# Fitting a minibinder to a bacterial kinase

The surface this binder covers is a largely nonpolar stretch of helix, flanked by loops and edged with charged side chains. It belongs to a non-specific serine/threonine protein kinase from Streptomycetaceae, possibly represented here by one domain.

Target sequence: MARNIGSRYTAHQILGRGSAGTVWLGEGPEGPVAIKLLREDLASDQELVGRFVQERTALLGLDHPHVVAVRDLVVDGNDLALVMTLVRGTDLRTRLDRERRLAPEAAVAIIADVADGLAAAHKAQIVHRDVKPENILLDMEGPLGPGGAHPPCSPTSASPS

Starting binder, with 63 residues: DNYKRLLKTAKGEYGPEVLKYLIKFIIEYQEYFADEFLKRFKAIVKKFKDEDDDIKDLYYKLQ

Modelled complex:
């Protein structure tokens, strides 16, 4: 079921649900995007919306290979959404659960990449309340897919930088 | 190499804050990391433990 998000985006498929809202696979003017849509009951709380907008506006200026790029922030009626680059890789928590134990070389490469992303986020004065392993996406190859109709589930690439 | 990258970030701007987050993460997921990595990570943290009381507390929790 498709849902219009503002005037520029369409949300097609839920990718995940959380306590604050849902993440959708969607489409925008420049191709596929991830859309984090805040729950409607939370979006009607003006103080919470103000904090969300304030915390997320700084992300619009952050361009770093190990931080998910924020493309847009949509405030339209009771719709409050964060539009992000669609990341093809996997989050760090999912990789740890699947692999069970990291080789030393992979561990240090991942931790060094996370450290670089955290430093960049601090420099942009982004609040780190949601910076947990499950919220840091390991994207060594850029956005999810070149825009195919249904991108394959690619195995995570662990190319050292 | 990647240990040098990590040390450089730890010495750089916002290094203490970055390091605190990394230590907390590694404590929580310690069983997923090989002993060789943990030993070398602890050595990096040790270089900074006397510069920040929170890092000092976290360093001793790594053991």
């Amino acid at each position: 079921m498709a849902r219009n998000i503002g005037s520029r985006y369409t949300a097609h498929q839920i990718l995940g649900r959380g306590s604050a809202g849902t993440v959708w696979l969607g489409e925008g003017p420049e191709g596929p995007v991830a859309i984090k849509l805040l729950r409607e009951d939370l979006a009607s709380d003006q103080e919470l919306v103000g904090r969300f907008v304030q915390e997320r506006t700084a992300l619009l200026g952050l361009d770093h290979p190990h931080v998910v790029a924020v493309r847009d922030l949509v405030v339209d009626g009771n719709d409050l959404a964060l539009v992000m680059t669609l990341v093809r890789g996997t989050d760090l928590r999912t990789r740890l659960d699947r692999e069970r134990r990291l080789a030393p070389e992979a561990a240090v490469a991942i931790i060094a990449d996370v450290a670089d992303g955290l430093a960049a986020a601090h420099k942009a004065q982004i609040v780190h309340r949601d910076v947990k392993p499950e919220n840091i996406l390991l994207d060594m190859e850029g956005p999810l897919g070149p825009g195919g109709a249904h991108p394959p589930c690619s195995p995570t690439s662990a190319s050292p930088s | 190499d990647n240990y040098k990258r990590l040390l450089k970030t730890a010495k750089g701007e916002y290094g203490p804050e970055v390091l605190k987050y990394l230590i907390k993460f590694i404590i929580e997921y310690q069983e997923y990391f090989a002993d060789e990595f943990l030993k070398r990570f602890k050595a990096i943290v040790k270089k900074f433990k006397d510069e920040d009381d929170d890092i000092k507390d976290l360093y001793y929790k790594l053991q």

All structures and binding changes here come from computer predictions, not laboratory measurements. Each trial alters the binder's parent sequence, meaning the best design so far.

## 1. Positions 14, 32 and 37

What follows from Y to L at position 14, Y to M at 32 and F to M at 37? Binder Y14 touches target H122 and K123, Y32 meets target L96, R100 and L102, and F37 covers target P104, A107, V108 and I111.

The modelled interaction gets weaker, so the parent sequence stays. No reliable placement emerges, but removing three rings may cost packing.

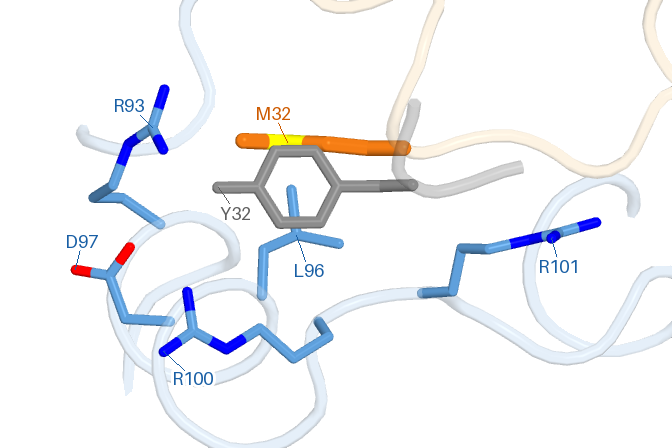
Y to M at position 32 near target L96, R100 and R101, with the old side chain gray, the new orange and target residues blue. Only one of the repeated predictions is pictured each time, with dashes for its possible hydrogen bonds; only those that persist from model to model count as bonds in the text.

## 2. Positions 14, 22 and 37

How does the binder fare with Y to F at position 14, L to E at 22 and F to M at 37? Alongside the contacts just described, its L22 rests on target I111, V114 and A115.

This is a predicted loss, and the set is dropped. The binding geometry is uncertain, though burying a carboxylate against nonpolar residues is probably costly.

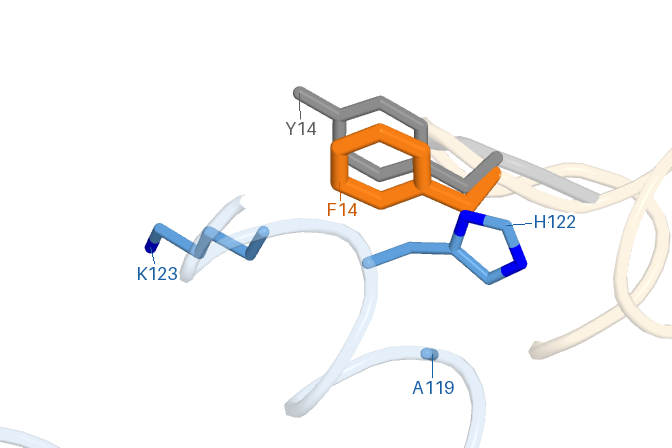
Y to F at position 14, overlaid on the parent pose near target H122 and K123.

## 3. Positions 13, 21 and 25

What about E to L at position 13, Y to I at 21 and F to K at 25? Binder E13 has no lasting contact, Y21 touches target L118, and F25 meets target L92, I111 and P133.

The variant is a much poorer predicted binder and is discarded. It has no dependable pose, but lysine may suit that nonpolar patch badly.

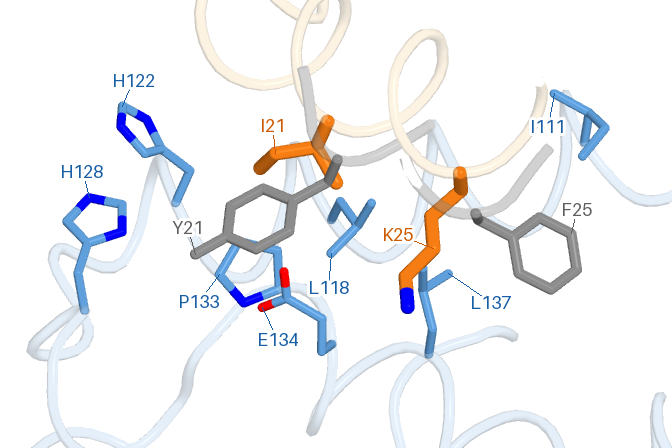
Y to I at position 21 and F to K at 25, near target I111, L118 and P133.

## 4. Positions 5, 6 and 21

Suppose we make R to I at position 5, L to M at 6 and Y to F at 21? Binder R5 touches target A112 and forms salt bridges with D113 and D116. Binder L6 and Y21 touch target I111 and L118, respectively.

A large predicted loss rules these out. The complex is poorly defined, but isoleucine cannot form salt bridges, a plausible contributor.

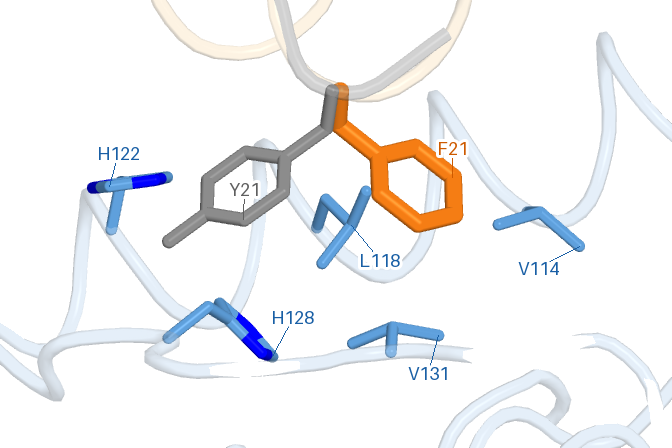
Y to F at position 21, near target L118 and H122.

## 5. Positions 3 and 9

What do Y to R at position 3 and T to L at 9 do? Binder Y3 lies against target V108, while T9 touches target A115 and hydrogen-bonds to D116.

They are predicted to impair binding and are not kept. No trustworthy pose shows why, although leucine lacks threonine's hydrogen-bonding hydroxyl.

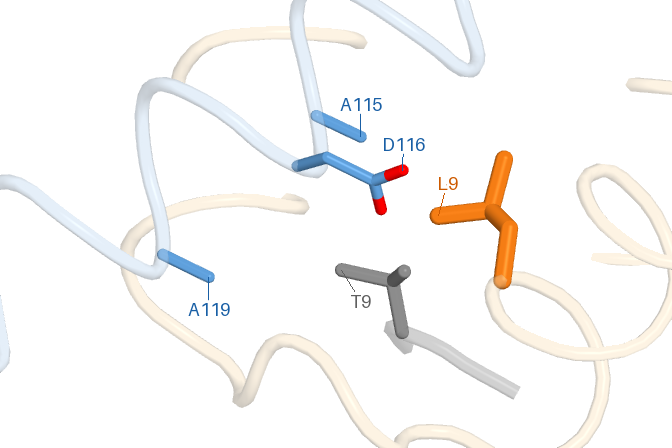
T to L at position 9, overlaid on the parent pose near target A115 and D116.

## 6. Positions 3, 25 and 34

Where do Y to K at position 3, F to P at 25 and A to S at 34 lead? Binder Y3 touches target V108, F25 meets target L92, I111 and P133, and A34 rests on target P104.

Predicted binding is about unchanged, and the parent sequence stands. Binder K3 grazes target V108, P25 retains only target I111, and S34 has no lasting partner. The binder shifts, and new contacts between its first helix and target A112 may compensate.

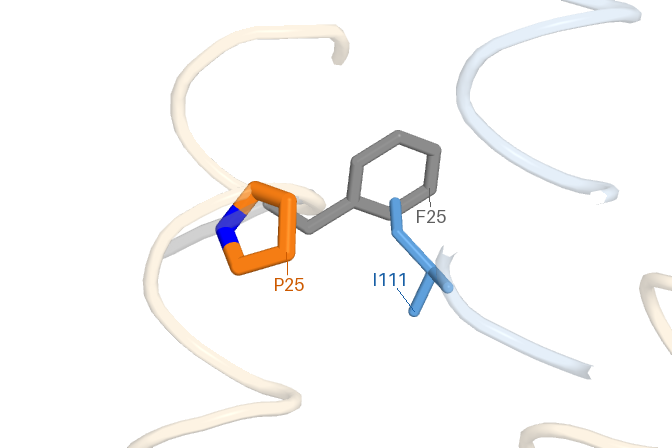
F to P at position 25 beside target I111, with the old binder overlaid on the new pose.

## 7. Positions 17, 22 and 26

What happens with E to Q at position 17, L to G at 22 and I to L at 26? Binder E17 touches target H122, while L22 and I26 share target I111.

The result is a poorer predicted binder, which is set aside. Its position is uncertain, but glycine may leave a cavity and loosen the helix.

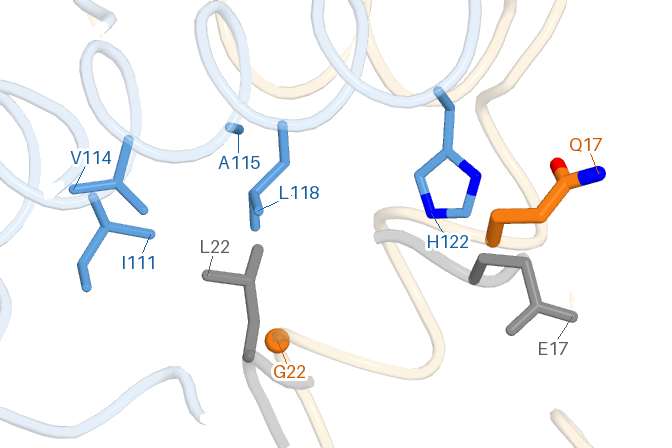
L to G at position 22 and E to Q at 17, near target I111, A115 and H122.

## 8. Positions 3, 17 and 22

And Y to I at position 3, E to N at 17 and L to F at 22? The original residues touch target V108, H122 and the patch around I111, respectively.

The modelled interaction gets far weaker, and nothing is retained. Without a credible pose, crowding by the ring at 22 is only a guess.

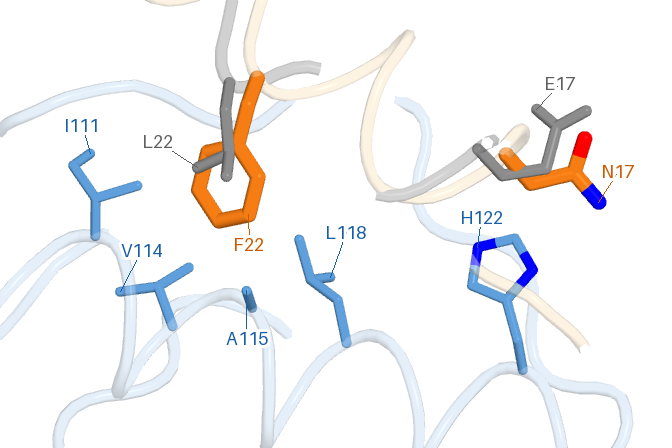
L to F at position 22 and E to N at 17, near target I111, A115 and H122.

## 9. Positions 5, 6 and 17

How about R to V at position 5, L to A at 6 and E to L at 17? Binder R5 pairs with target D113 and D116, L6 touches target I111, and E17 meets target H122.

The predicted loss is large, so the parent sequence remains. No clear pose forms. As in trial 4, losing the salt bridges may matter, but position 6 changes both times too.

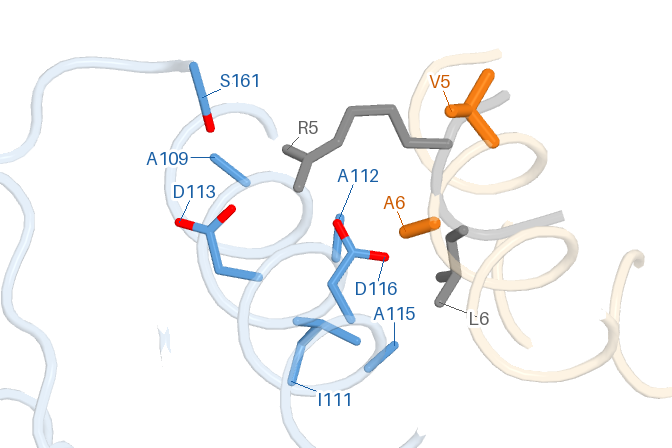
R to V at position 5 and L to A at 6, overlaid on the parent pose near target I111, D113 and D116.

## 10. Positions 21, 24 and 32

What comes of Y to D at position 21, K to R at 24 and Y to H at 32? Binder Y21 touches target L118, and K24 has no steady partner. Binder Y32 rests on target L96 and R100 and shares a backbone hydrogen bond with L102.

This is a predicted gain, and all three enter the parent sequence. Binder D21 hydrogen-bonds to target H122, while R24 stays unengaged. Binder H32 keeps target L96 and L102 and adds a hydrogen bond to R100's backbone. Binder F25 gains target V131, K132 and I136, although Y29 loses target L96. The new polar contacts may help, but no substitution is tested alone.

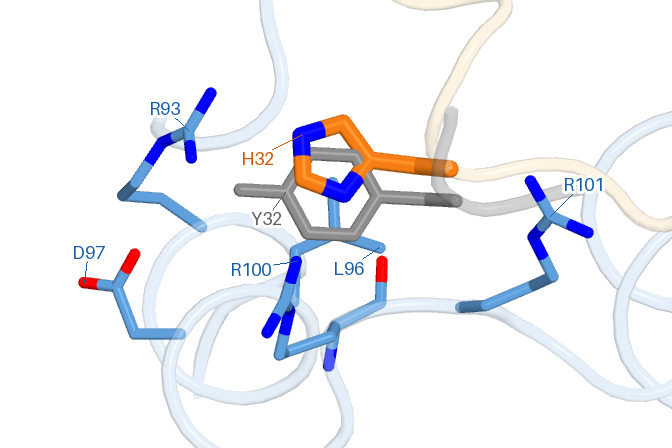
Y to H at position 32, near target L96, R100 and R101.

## 11. Positions 22, 25 and 32

What of L to K at position 22, F to V at 25 and H to F at 32? Binder L22 touches target I111 and A115, F25 spans the patch around target P133, and H32 bonds to the target's backbone.

These are predicted to impair binding severely and are rejected. The pose is unresolved, but lysine would bring charge onto nonpolar surface, and phenylalanine's ring cannot replace histidine's hydrogen bonding.

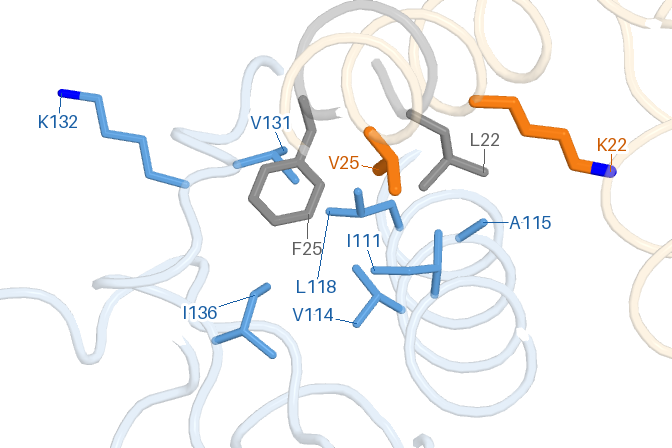
F to V at position 25 and L to K at 22, near target I111, A115 and V131.

## 12. Positions 3 and 37

How do Y to D at position 3 and F to N at 37 play out? Both original rings touch target V108, and binder F37 also covers target P104, A107 and I111.

The modelled interaction weakens sharply, and neither is kept. No firm placement is found; small polar groups probably cover this nonpolar surface poorly.

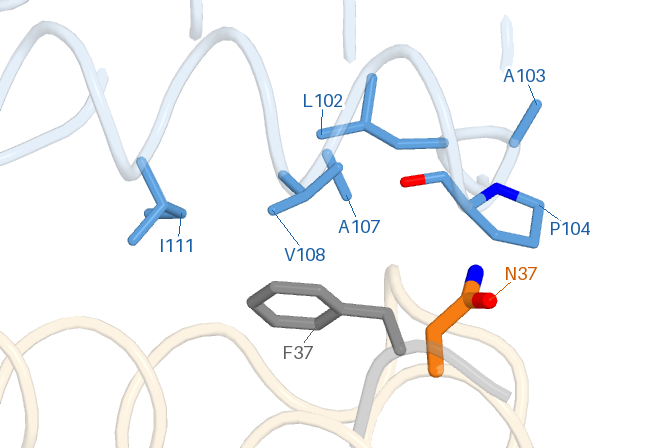
F to N at position 37, overlaid on the parent pose near target P104, V108 and I111.

## 13. Positions 25 and 31

What results from F to H at position 25 and E to I at 31? Binder F25 touches target L92, I111, V131, K132, P133 and I136, while E31's backbone hydrogen-bonds to target R101.

A predicted loss leaves the parent sequence in place. Binder H25 meets target E141 instead, and I31 only brushes target R100 and R101. Binder Y29 regains target L96, apparently too little to offset the lost contacts.

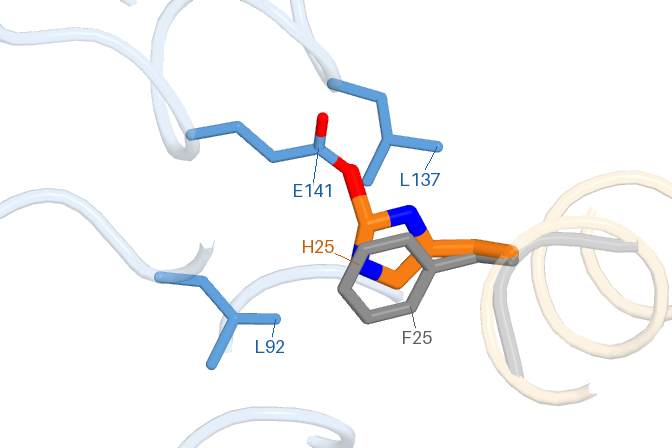
F to H at position 25 near target L92, L137 and E141, with the old binder overlaid on the new pose.

## 14. Positions 25, 29 and 37

What if we make F to V at position 25, Y to L at 29 and F to L at 37? Binder F25 and Y29 share target P133, and F37 covers the patch around target V108.

The modelled interaction holds roughly level, and the variant is not adopted. Binder V25 keeps target V131 and I136, L37 keeps target V108, and L29 reaches target L92 and L96. That new packing may balance the losses, which include binder T9's hydrogen bond.

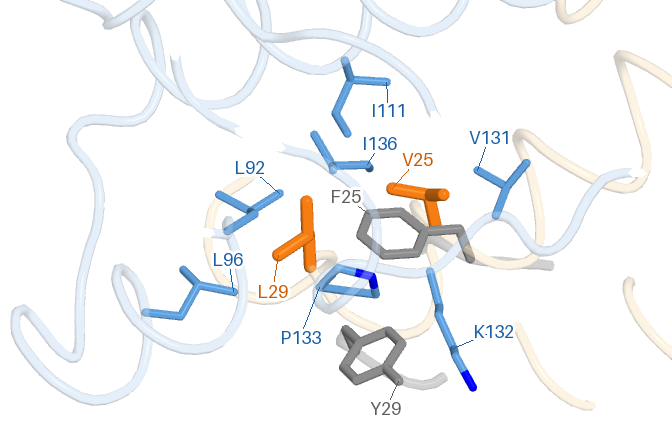
F to V at position 25 and Y to L at 29, near target L92, L96, V131 and I136.

## 15. Positions 2 and 4

What is the effect of N to P at position 2 and K to D at 4? Binder N2 touches target V108 and A109, while K4 has no regular contact.

They are predicted to improve binding, and both carry forward. The contacts stay the same and do not explain it. Proline and aspartate both suit the start of a helix, so they may steady the binder.

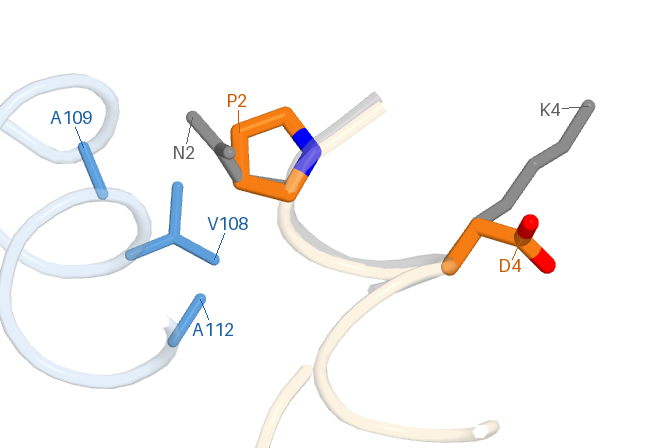
N to P at position 2 and K to D at 4, near target V108 and A109.

## 16. Positions 8, 16 and 26

What do we get from K to R at position 8, P to F at 16 and I to F at 26? Of these, only binder I26 consistently touches the target, at I111.

The modelled interaction gets stronger, and this becomes the parent sequence. Binder F26 keeps target I111, while R8 and F16 find no steady partners. Binder A34 gains a backbone hydrogen bond with target L102, and D35 a salt bridge with target R101. These may outweigh packing lost at binder L22 and F25, though credit cannot be divided among the substitutions.

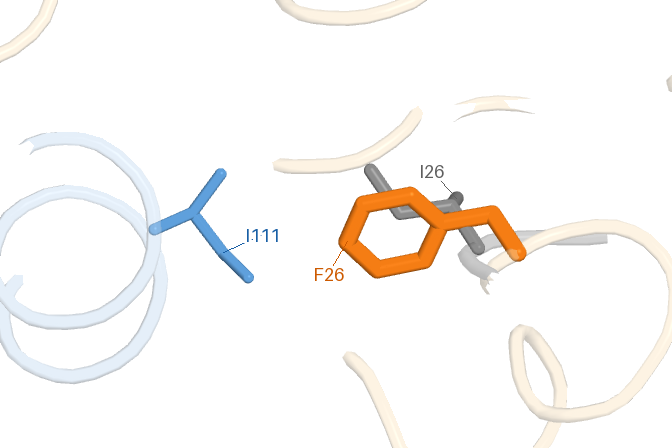
I to F at position 26, beside target I111.

## 17. Positions 2, 26 and 33

How does the design respond to P to S at position 2, F to Q at 26 and F to I at 33? Binder P2 touches target V108, and F26 target I111. Binder F33 lies against target L96, L102 and A107, its backbone bonding to R101.

It is a poorer predicted binder, so the parent sequence stays. Binder S2 keeps target V108, but Q26 scarcely reaches target I111 and I33 retains only the backbone bond. Reduced nonpolar packing is the likely cost.

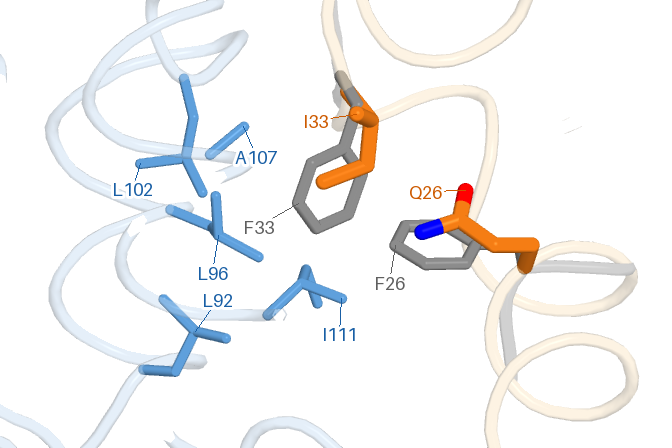
F to I at position 33 and F to Q at 26, near target L96, L102, A107 and I111.

## What the target asks of a binder

The best design comes from trial 16 and includes the substitutions of trials 10 and 15. It is a far better predicted binder than the start, with a confidently modelled interface.

Final sequence: DPYDRLLRTAKGEYGFEVLKDLIRFFIEYQEHFADEFLKRFKAIVKKFKDEDDDIKDLYYKLQ

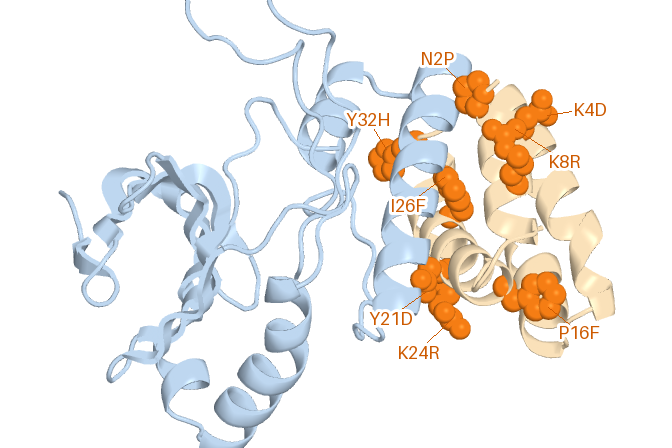
The final complex, with the target pale blue, the binder pale orange and side chains that differ from the start as orange spheres.

Because substitutions come in groups, single-position preferences are inferences. The predictions favor nonpolar binder residues at 6, 18, 22, 26, 33 and 37, covering the target from L96 to A119. Every variant replacing binder L22 loses predicted binding. Binder F25 covers the region around target P133, although proline or valine is tolerated there in some combinations, as is leucine at 37.

Around this core, the predictions favor matched polar partners: binder R5 with target D113 and D116, T9 with target D116, D21 with target H122, H32 with the target backbone near L102, and D35 with target R101. Binder P2 and D4 may support the first helix.

They disfavor charge at 22, lysine or histidine at 25, small polar replacements for the rings at 3 and 37 together, and nonpolar replacements for the binder's salt-bridging R5.